User: My starting design is a nanobody against holo-[acyl-carrier-protein] synthase.

Target: MATLGIGTTIVECVRIANMIDRHGEQFLLRVYTGSEIDRCVESAQASQMFASRWAAKEATLKAMNCYRQQIMWTDIEVVVDRATGPSISLYGRAQQWAEMHGIETLHVSLAACRTHATAYVVATDED

Nanobody: QVQLQESGGGLVQAGGSLRLSCAASGRTDSIFLMGWYRQAPGKERELVATINNRGYTYYADSVRGRFTIARDNAKNTVYLQMNSLNPEDTAVYYCNASEQGFGPEDFYDYWGQGTQVTVSS

A model of the two together, with the target as the first chain:
Amino acid sequence: MATLGIGTTIVECVRIANMIDRHGEQFLLRVYTGSEIDRCVESAQASQMFASRWAAKEATLKAMNCYRQQIMWTDIEVVVDRATGPSISLYGRAQQWAEMHGIETLHVSLAACRTHATAYVVATDED
Amino acid sequence: QVQLQESGGGLVQAGGSLRLSCAASGRTDSIFLMGWYRQAPGKERELVATINNRGYTYYADSVRGRFTIARDNAKNTVYLQMNSLNPEDTAVYYCNASEQGFGPEDFYDYWGQGTQVTVSS
């Protein structure tokens, strides 16, 4: 197993909250999948949850070395399972990029507090 | 460069239906959001409906339940089925497509030329 890339992102929760306030559902539709929106919107900690998924998507782009490649953010899906933790699913051009570059697995860890969210992503060539 | 071609507008009696189509061509593989806006004379352009590349939809309150947006990704085409039309729906309808730019906050909007929808009483 080889590490092909690593990415980390820190984002202010208030920045994400401000984007949602300014642009409403148009912002959400541009960044998040329906499943992500459904999971986050009903939470008392919605700002933190949206921010953590933003951080994970950006960290994924960094780990895959495709941050500047016009990858649709809705093609990077963050799934957080209570028992097994966070995982990343890729679709569309993000998936094609990963396949082209031998990326088999994305490992992700998330953390957040009231003011900030962070994500750490490692791309590997094996499970 | 993305080009948008609208069709399906016209004159219809109140209570009638129309189906708008918008085909996207050019560099369409970065188009994450497509939709319809409308502008009545003397009013600002307003959002009608949008659909993203994953099929998630949004509708303005004034059209919810009457209009349906659908997207055919293989044809890069978005459709707006407009049912139970009333005179207040009279406007120029513009197709919109949003392309993902180089950062998550960078996106480029493309607009069609507009198609007139007129609902007579």
């Amino acid at each position: 197993m080889a590490t092909l890339g690593i990415g980390t992102t820190i984002v202010e929760c208030v920045r994400i909250a401000n984007m949602i306030d300014r642009h409403g559902e148009q912002f959400l539709l541009r960044v998040y999948t329906g499943s992500e929106i459904d999971r986050c919107v009903e939470s008392a900690q919605a700002s933190q949850m949206f921010a953590s998924r933003w951080a994970a998507k950006e960290a994924t782009l960094k780990a895959m070395n495709c941050y500047r490649q016009q990858i649709m953010w809705t093609d990077i899906e963050v799934v957080v399972d209570r028992a097994t933790g966070p995982s990343i699913s890729l679709y569309g051009r993000a998936q094609q990029w990963a396949e082209m570059h031998g990326i088999e697995t994305l490992h992700v860890s998330l953390a957040a507090c009231r003011t900030h969210a962070t994500a750490y992503v490692v791309a590997t060539d094996e499970d | 460069q993305v080009q948008l071609q609208e069709s399906g507008g016209g004159l219809v009696q109140a209570g009638g239906s129309l189906r708008l189509s918008c085909a996207a061509s050019g560099r369409t593989d970065s188009i994450f959001l497509m939709g319809w806006y409308r502008q009545a004379p003397g009013k600002e352009r307003e959002l009608v409906a949008t659909i993203n590349n994953r099929g998630y939809t949004y509708y303005a309150d004034s059209v919810r339940g009457r209009f349906t947006i659908a997207r055919d990704n293989a044809k890069n085409t978005v459709y707006l089925q407009m049912n139970s039309l009333n005179p207040e729906d009279t406007a120029v309808y513009y197709c919109n497509a949003s392309e993902q730019g180089f950062g998550p906050e960078d996106f480029y909007d493309y607009w069609g030329q507009g198609t007139q929808v007129t609902v007579s009483s």

How does it sit?

Advisor: It finds no reliable placement on the target. All structures and binding outcomes here are computed predictions, not measurements. Numbering runs sequentially along each chain, without an antibody scheme.

User: Is binding diminished by Phe32→Leu + Phe102→Asp + Phe107→Ala, in CDR1 and CDR3?

Advisor: No; predicted binding is enhanced, and this becomes the parent. Leu32 rests against target Arg30 and Met72, Ala107 meets that arginine, and Asp102 grazes target Trp73. Shedding bulky rings may let the loops settle, though no single mutation can be credited.

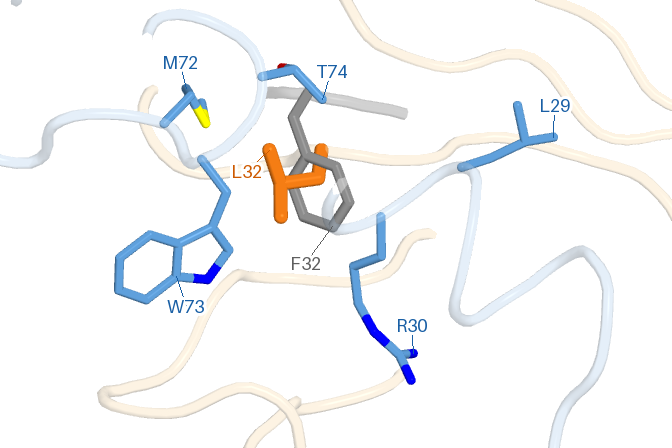
Phe32→Leu near target Arg30 and Met72, with the old side chain gray, the new one orange and target residues blue. Throughout, dashed lines are the polar contacts of just the one model drawn; the text follows the consensus of the predictions, so the two can differ.

User: Ile31 in CDR1 only brushes target Met72. Does Ile31→Val retain, exceed or fall short of the parent's binding?

Advisor: It is predicted to retain it. Valine makes the same glancing contact, so the extra carbon seems unimportant. The parent stays.

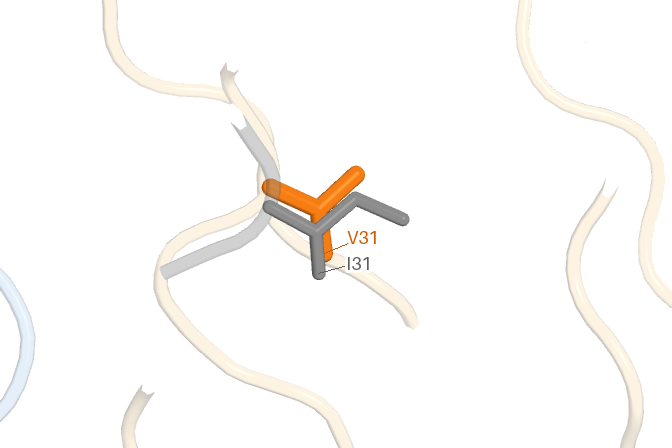
Ile31→Val, with no target residue near enough to show.

User: Asn52 in CDR2 lies against target Leu29 and hydrogen-bonds to its backbone. Does Asn52→Gln reduce affinity?

Advisor: No, it greatly raises predicted affinity and is kept. Gln52 preserves those contacts and also bonds to the backbone of target Tyr32, probably because its amide reaches farther. Nearby, binder Arg54 gains a salt bridge to target Asp75 and a bond to target Thr74's backbone, while binder Asn53 loses its bond to that threonine. Binder Tyr58 now meets target Leu29.

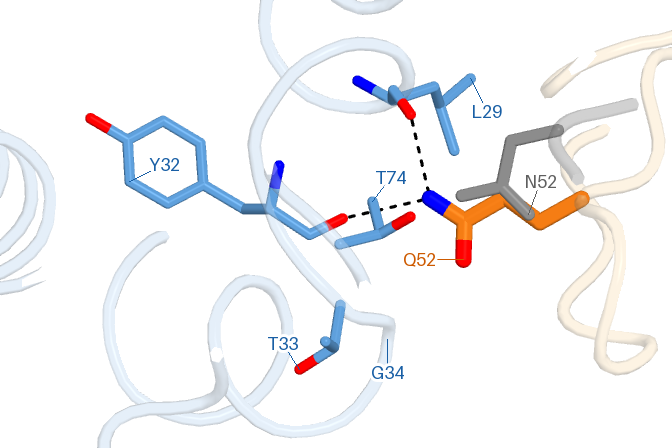
Asn52→Gln beside target Leu29, Tyr32 and Thr74.

User: Gly103 in CDR3 skims target Trp73. Would Gly103→Arg make a stronger or weaker candidate?

Advisor: Stronger, the predictions suggest, so it becomes the parent. The contacts don't readily explain why: Arg103 lies near target Arg15, another positive charge. Binder Glu105 trades its salt bridge with that arginine for contact with target Phe27 and a backbone bond to target Arg30, while the binder's Leu33 and Gln100 lose some packing.

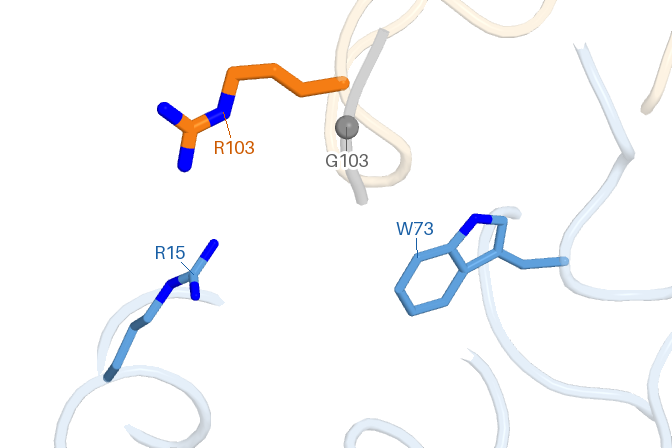
Gly103→Arg with target Arg15 and Trp73.

User: Tyr56 in CDR2 covers target Leu29 and Gly34 and hydrogen-bonds to target Asp38. Is binding diminished by Tyr56→Asn?

Advisor: Yes, predicted binding is sharply diminished, so tyrosine stays. Of those contacts, asparagine keeps only Gly34, and binder Glu105 loses its backbone bond. Asparagine is probably too short to span both the hydrophobic patch and the carboxylate.

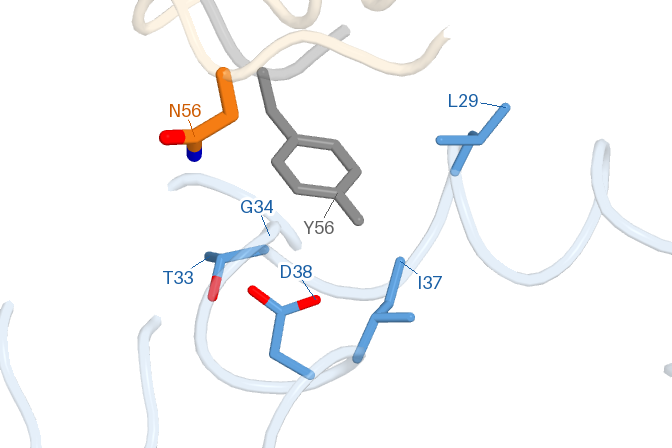
Tyr56→Asn near target Leu29, Gly34 and Asp38.

User: Ser30 in CDR1 scarcely reaches target Met72. Determine whether Ser30→Gly retains, exceeds or falls short of the parent's binding.

Advisor: It retains it, as modelled, and the parent is unchanged. Glycine keeps the faint contact, suggesting the hydroxyl adds little.

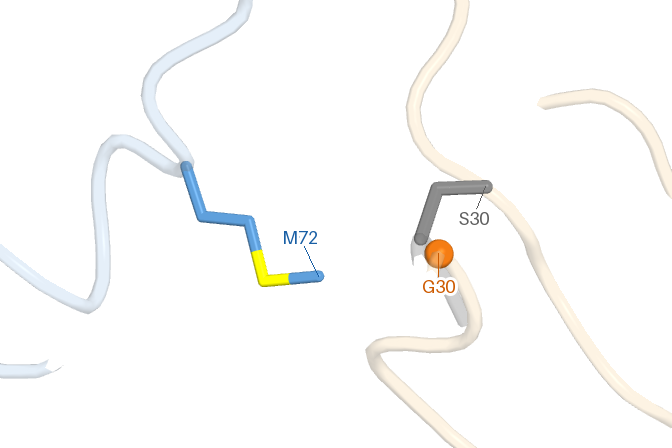
Ser30→Gly beside target Met72.

User: Binder Leu32 touches target Arg30 and Met72, and Thr57 in CDR2 has no lasting contact. In CDR3, Gln100 bonds to target Ile71's backbone and Ala107 touches target Arg30. Does Leu32→Ala + Thr57→Ala + Gln100→Tyr + Ala107→Tyr reduce affinity?

Advisor: No, it raises computed affinity, and all four carry forward. Tyr100 hydrogen-bonds to the target backbone at Arg30 and Trp73 and lies against Arg30 and Met72. Tyr107 bonds to target His23 and presses against it and Arg30. The new alanines touch little or nothing, while binder Asp102 gains contacts with target Arg68 and Gln70. Tyrosines flanking the target's Arg30 plausibly help, but their contribution isn't isolated.

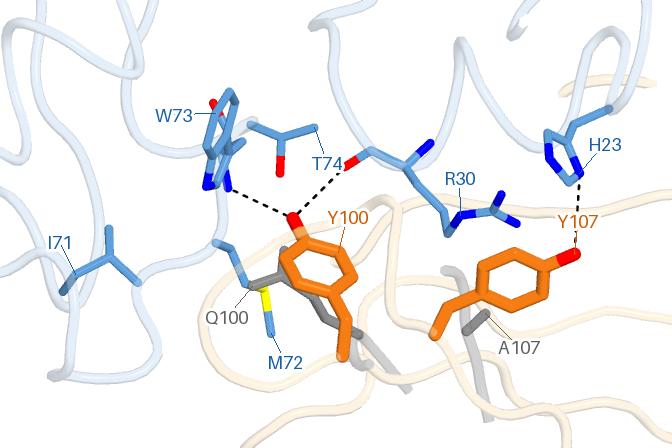
Gln100→Tyr + Ala107→Tyr among target His23, Arg30, Met72 and Trp73.

User: Binder Asp102 now touches target Tyr67 and Arg68, with backbone-mediated bonds to target Gln70 and Trp73. Would Asp102→Leu be stronger or weaker?

Advisor: Neither; it is predicted to be equivalent, and the parent stands. Leucine keeps only the Arg68 contact, so those bonds appear dispensable.

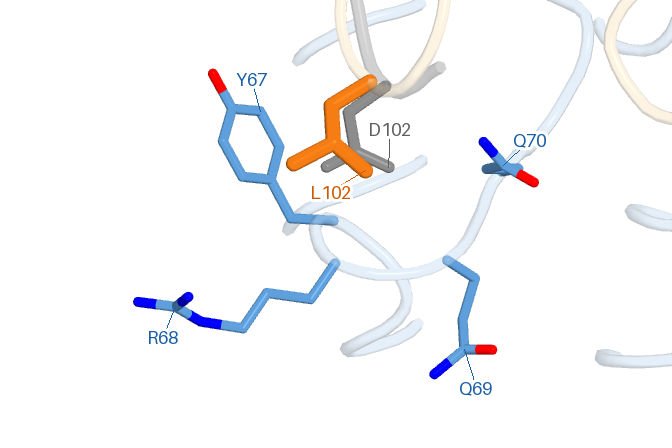
Asp102→Leu alongside target Tyr67, Arg68 and Gln70.

User: Binder Gln52 bonds to the target backbone at Leu29 and Tyr32. Is binding diminished by Gln52→Leu?

Advisor: Yes, severely in the prediction, so glutamine stays. The nanobody no longer has a dependable placement. Leucine is similar in size but its side chain cannot hydrogen-bond, which points to the amide as the important feature.

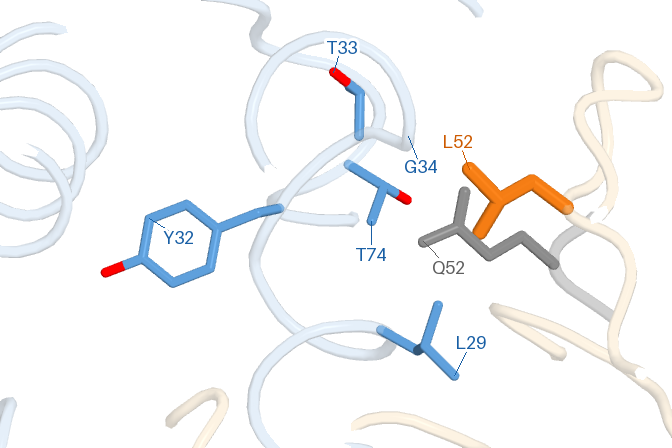
Gln52→Leu with target Leu29 and Tyr32.

User: Leu33 in CDR1 sits against target Leu29 and Arg30. Does Leu33→Ile retain, exceed or fall short of the parent's binding?

Advisor: It is expected to retain it, leaving the parent in place. Isoleucine touches the same pair, so either hydrophobic shape seems to fit. Binder Thr50 gains a bond to target Gln26, while binder Pro104 loses its backbone bond to target Arg30.

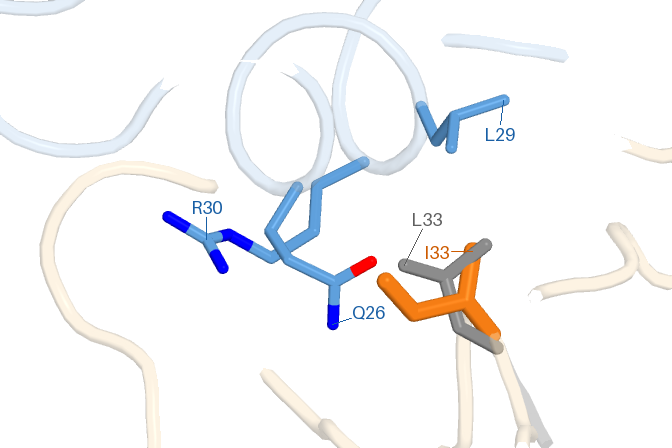
Leu33→Ile near target Gln26, Leu29 and Arg30.

User: Binder Ile31 grazes target Met72, the binder's Gln52 and Tyr100 bond to the target backbone, and Pro104 in CDR3 nestles against target Val31, Trp54 and Trp73. Does Ile31→Thr + Gln52→Ala + Tyr100→Asn + Pro104→Asn reduce affinity?

Advisor: Yes, modelled affinity drops steeply, and none is kept. Thr31 still grazes the methionine, but binder positions 52, 100 and 104 lose their hydrogen bonds and some packing, as does neighbouring Asp102. Losing the Gln52 amide is a likely contributor, though the effects can't be separated.

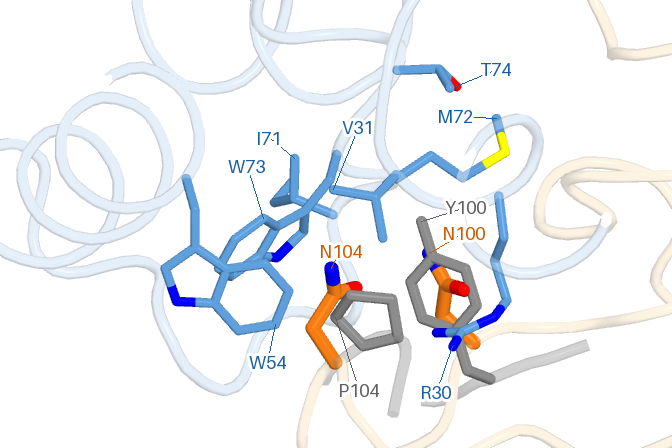
Pro104→Asn + Tyr100→Asn among target Arg30, Val31, Trp54 and Trp73.

User: Binder Asp102 lies along the target loop from Tyr67 to Gln70. Would Asp102→Gly be a stronger or weaker candidate?

Advisor: Neither; predicted binding is similar, so the parent remains. Glycine's backbone bonds to target Gln70. Binder Tyr100 shifts from target Arg30 and Trp73 toward Gln70 and Ile71, and binder Ser98 gains a bond to Arg30. This rearrangement may offset the lost contacts.

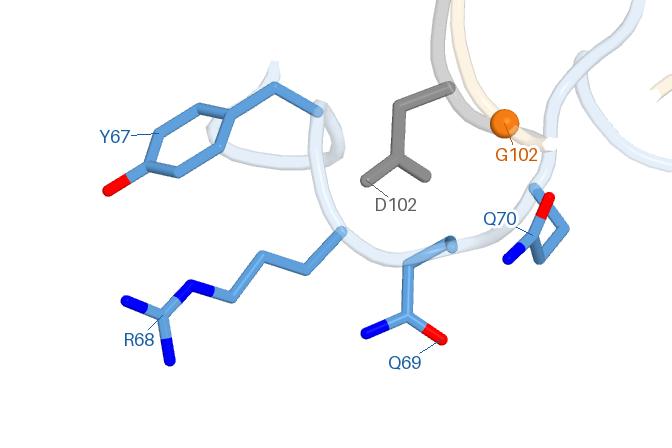
Asp102→Gly beside target Tyr67, Arg68 and Gln70.

User: The binder's Leu33 and Gln52 meet target Leu29, its Tyr100 meets target Arg30, and its Asp102 meets target Arg68. Is binding diminished by Leu33→Val + Gln52→Leu + Tyr100→Ile + Asp102→Thr?

Advisor: Yes, predicted binding is far weaker, and the parent stays. No convincing placement emerges. Gln52→Leu did this alone and could account for it, so little can be concluded about the others.

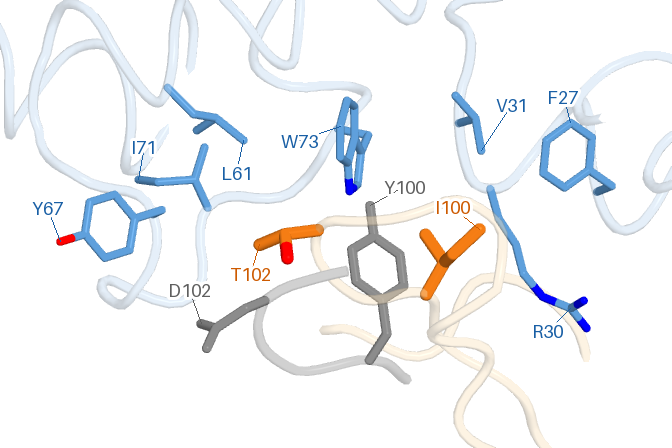
Tyr100→Ile + Asp102→Thr with target Arg30, Tyr67, Ile71 and Trp73.

User: Ser98 in CDR3 hardly contacts target Arg30. Does Ser98→Ala retain, exceed or fall short of the parent's binding?

Advisor: It falls short in the prediction, so serine stays. Alanine's contact is equally faint, but binder Tyr100 loses its hold on target Arg30, and binder Asp102 its bond to target Gln70. The hydroxyl may help organize CDR3 around the arginine.

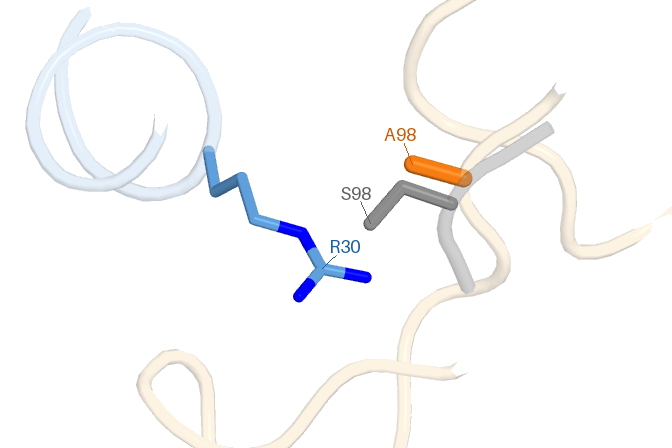
Ser98→Ala next to target Arg30.

User: Binder Ser30 lightly brushes target Gln70 and Met72. Does Ser30→Thr reduce affinity?

Advisor: No, computed affinity is about the same, and the mutation isn't adopted. Threonine rests against target Gln70, apparently too peripheral a contact to matter.

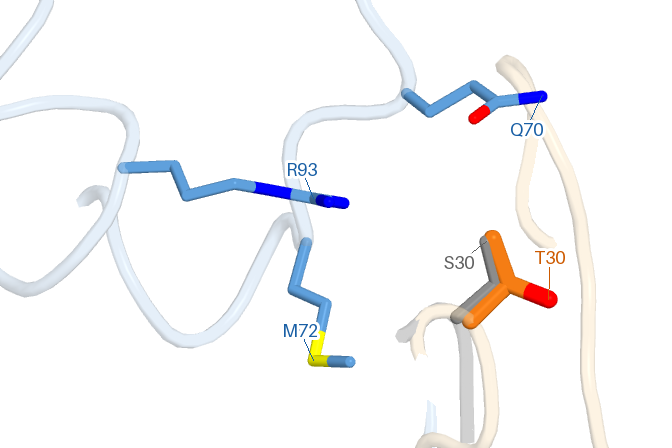
Ser30→Thr near target Gln70, Met72 and Arg93.

User: Which design is best overall?

Advisor: This one: QVQLQESGGGLVQAGGSLRLSCAASGRTDSIALMGWYRQAPGKERELVATIQNRGYAYYADSVRGRFTIARDNAKNTVYLQMNSLNPEDTAVYYCNASEYGDRPEDYYDYWGQGTQVTVSS

It carries Phe32→Ala + Asn52→Gln + Thr57→Ala + Gln100→Tyr + Phe102→Asp + Gly103→Arg + Phe107→Tyr. Its predicted binding far exceeds the start's, with a confidently modelled interface.

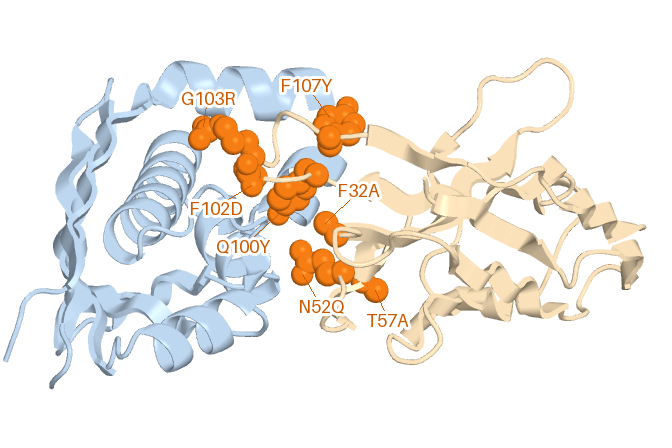
The final complex, with the target pale blue, the binder pale orange and side chains that differ from the start as orange spheres.

User: What does this target want from a binder?

Advisor: The predictions favor a binder that surrounds target Leu29 and Arg30 and hydrogen-bonds to the nearby backbone. In CDR2, that means glutamine's long amide at 52 and tyrosine's ring and hydroxyl at 56, with Arg54 pairing with target Asp75. In CDR1, leucine or isoleucine suits position 33.

The favored CDR3 has serine at 98, tyrosines at 100 and 107, and Pro104 against the target's tryptophans, although those last three are never changed alone. Arginine is preferred over glycine at 103. In the final model it forms a salt bridge with target Glu58, as binder Glu105 does with target Arg15.

Binder positions 30, 31 and 102 tolerate the single substitutions tried. The predictions argue against shortening Gln52 or removing its amide, replacing Tyr56 with a small polar residue, or taking the hydroxyl from Ser98.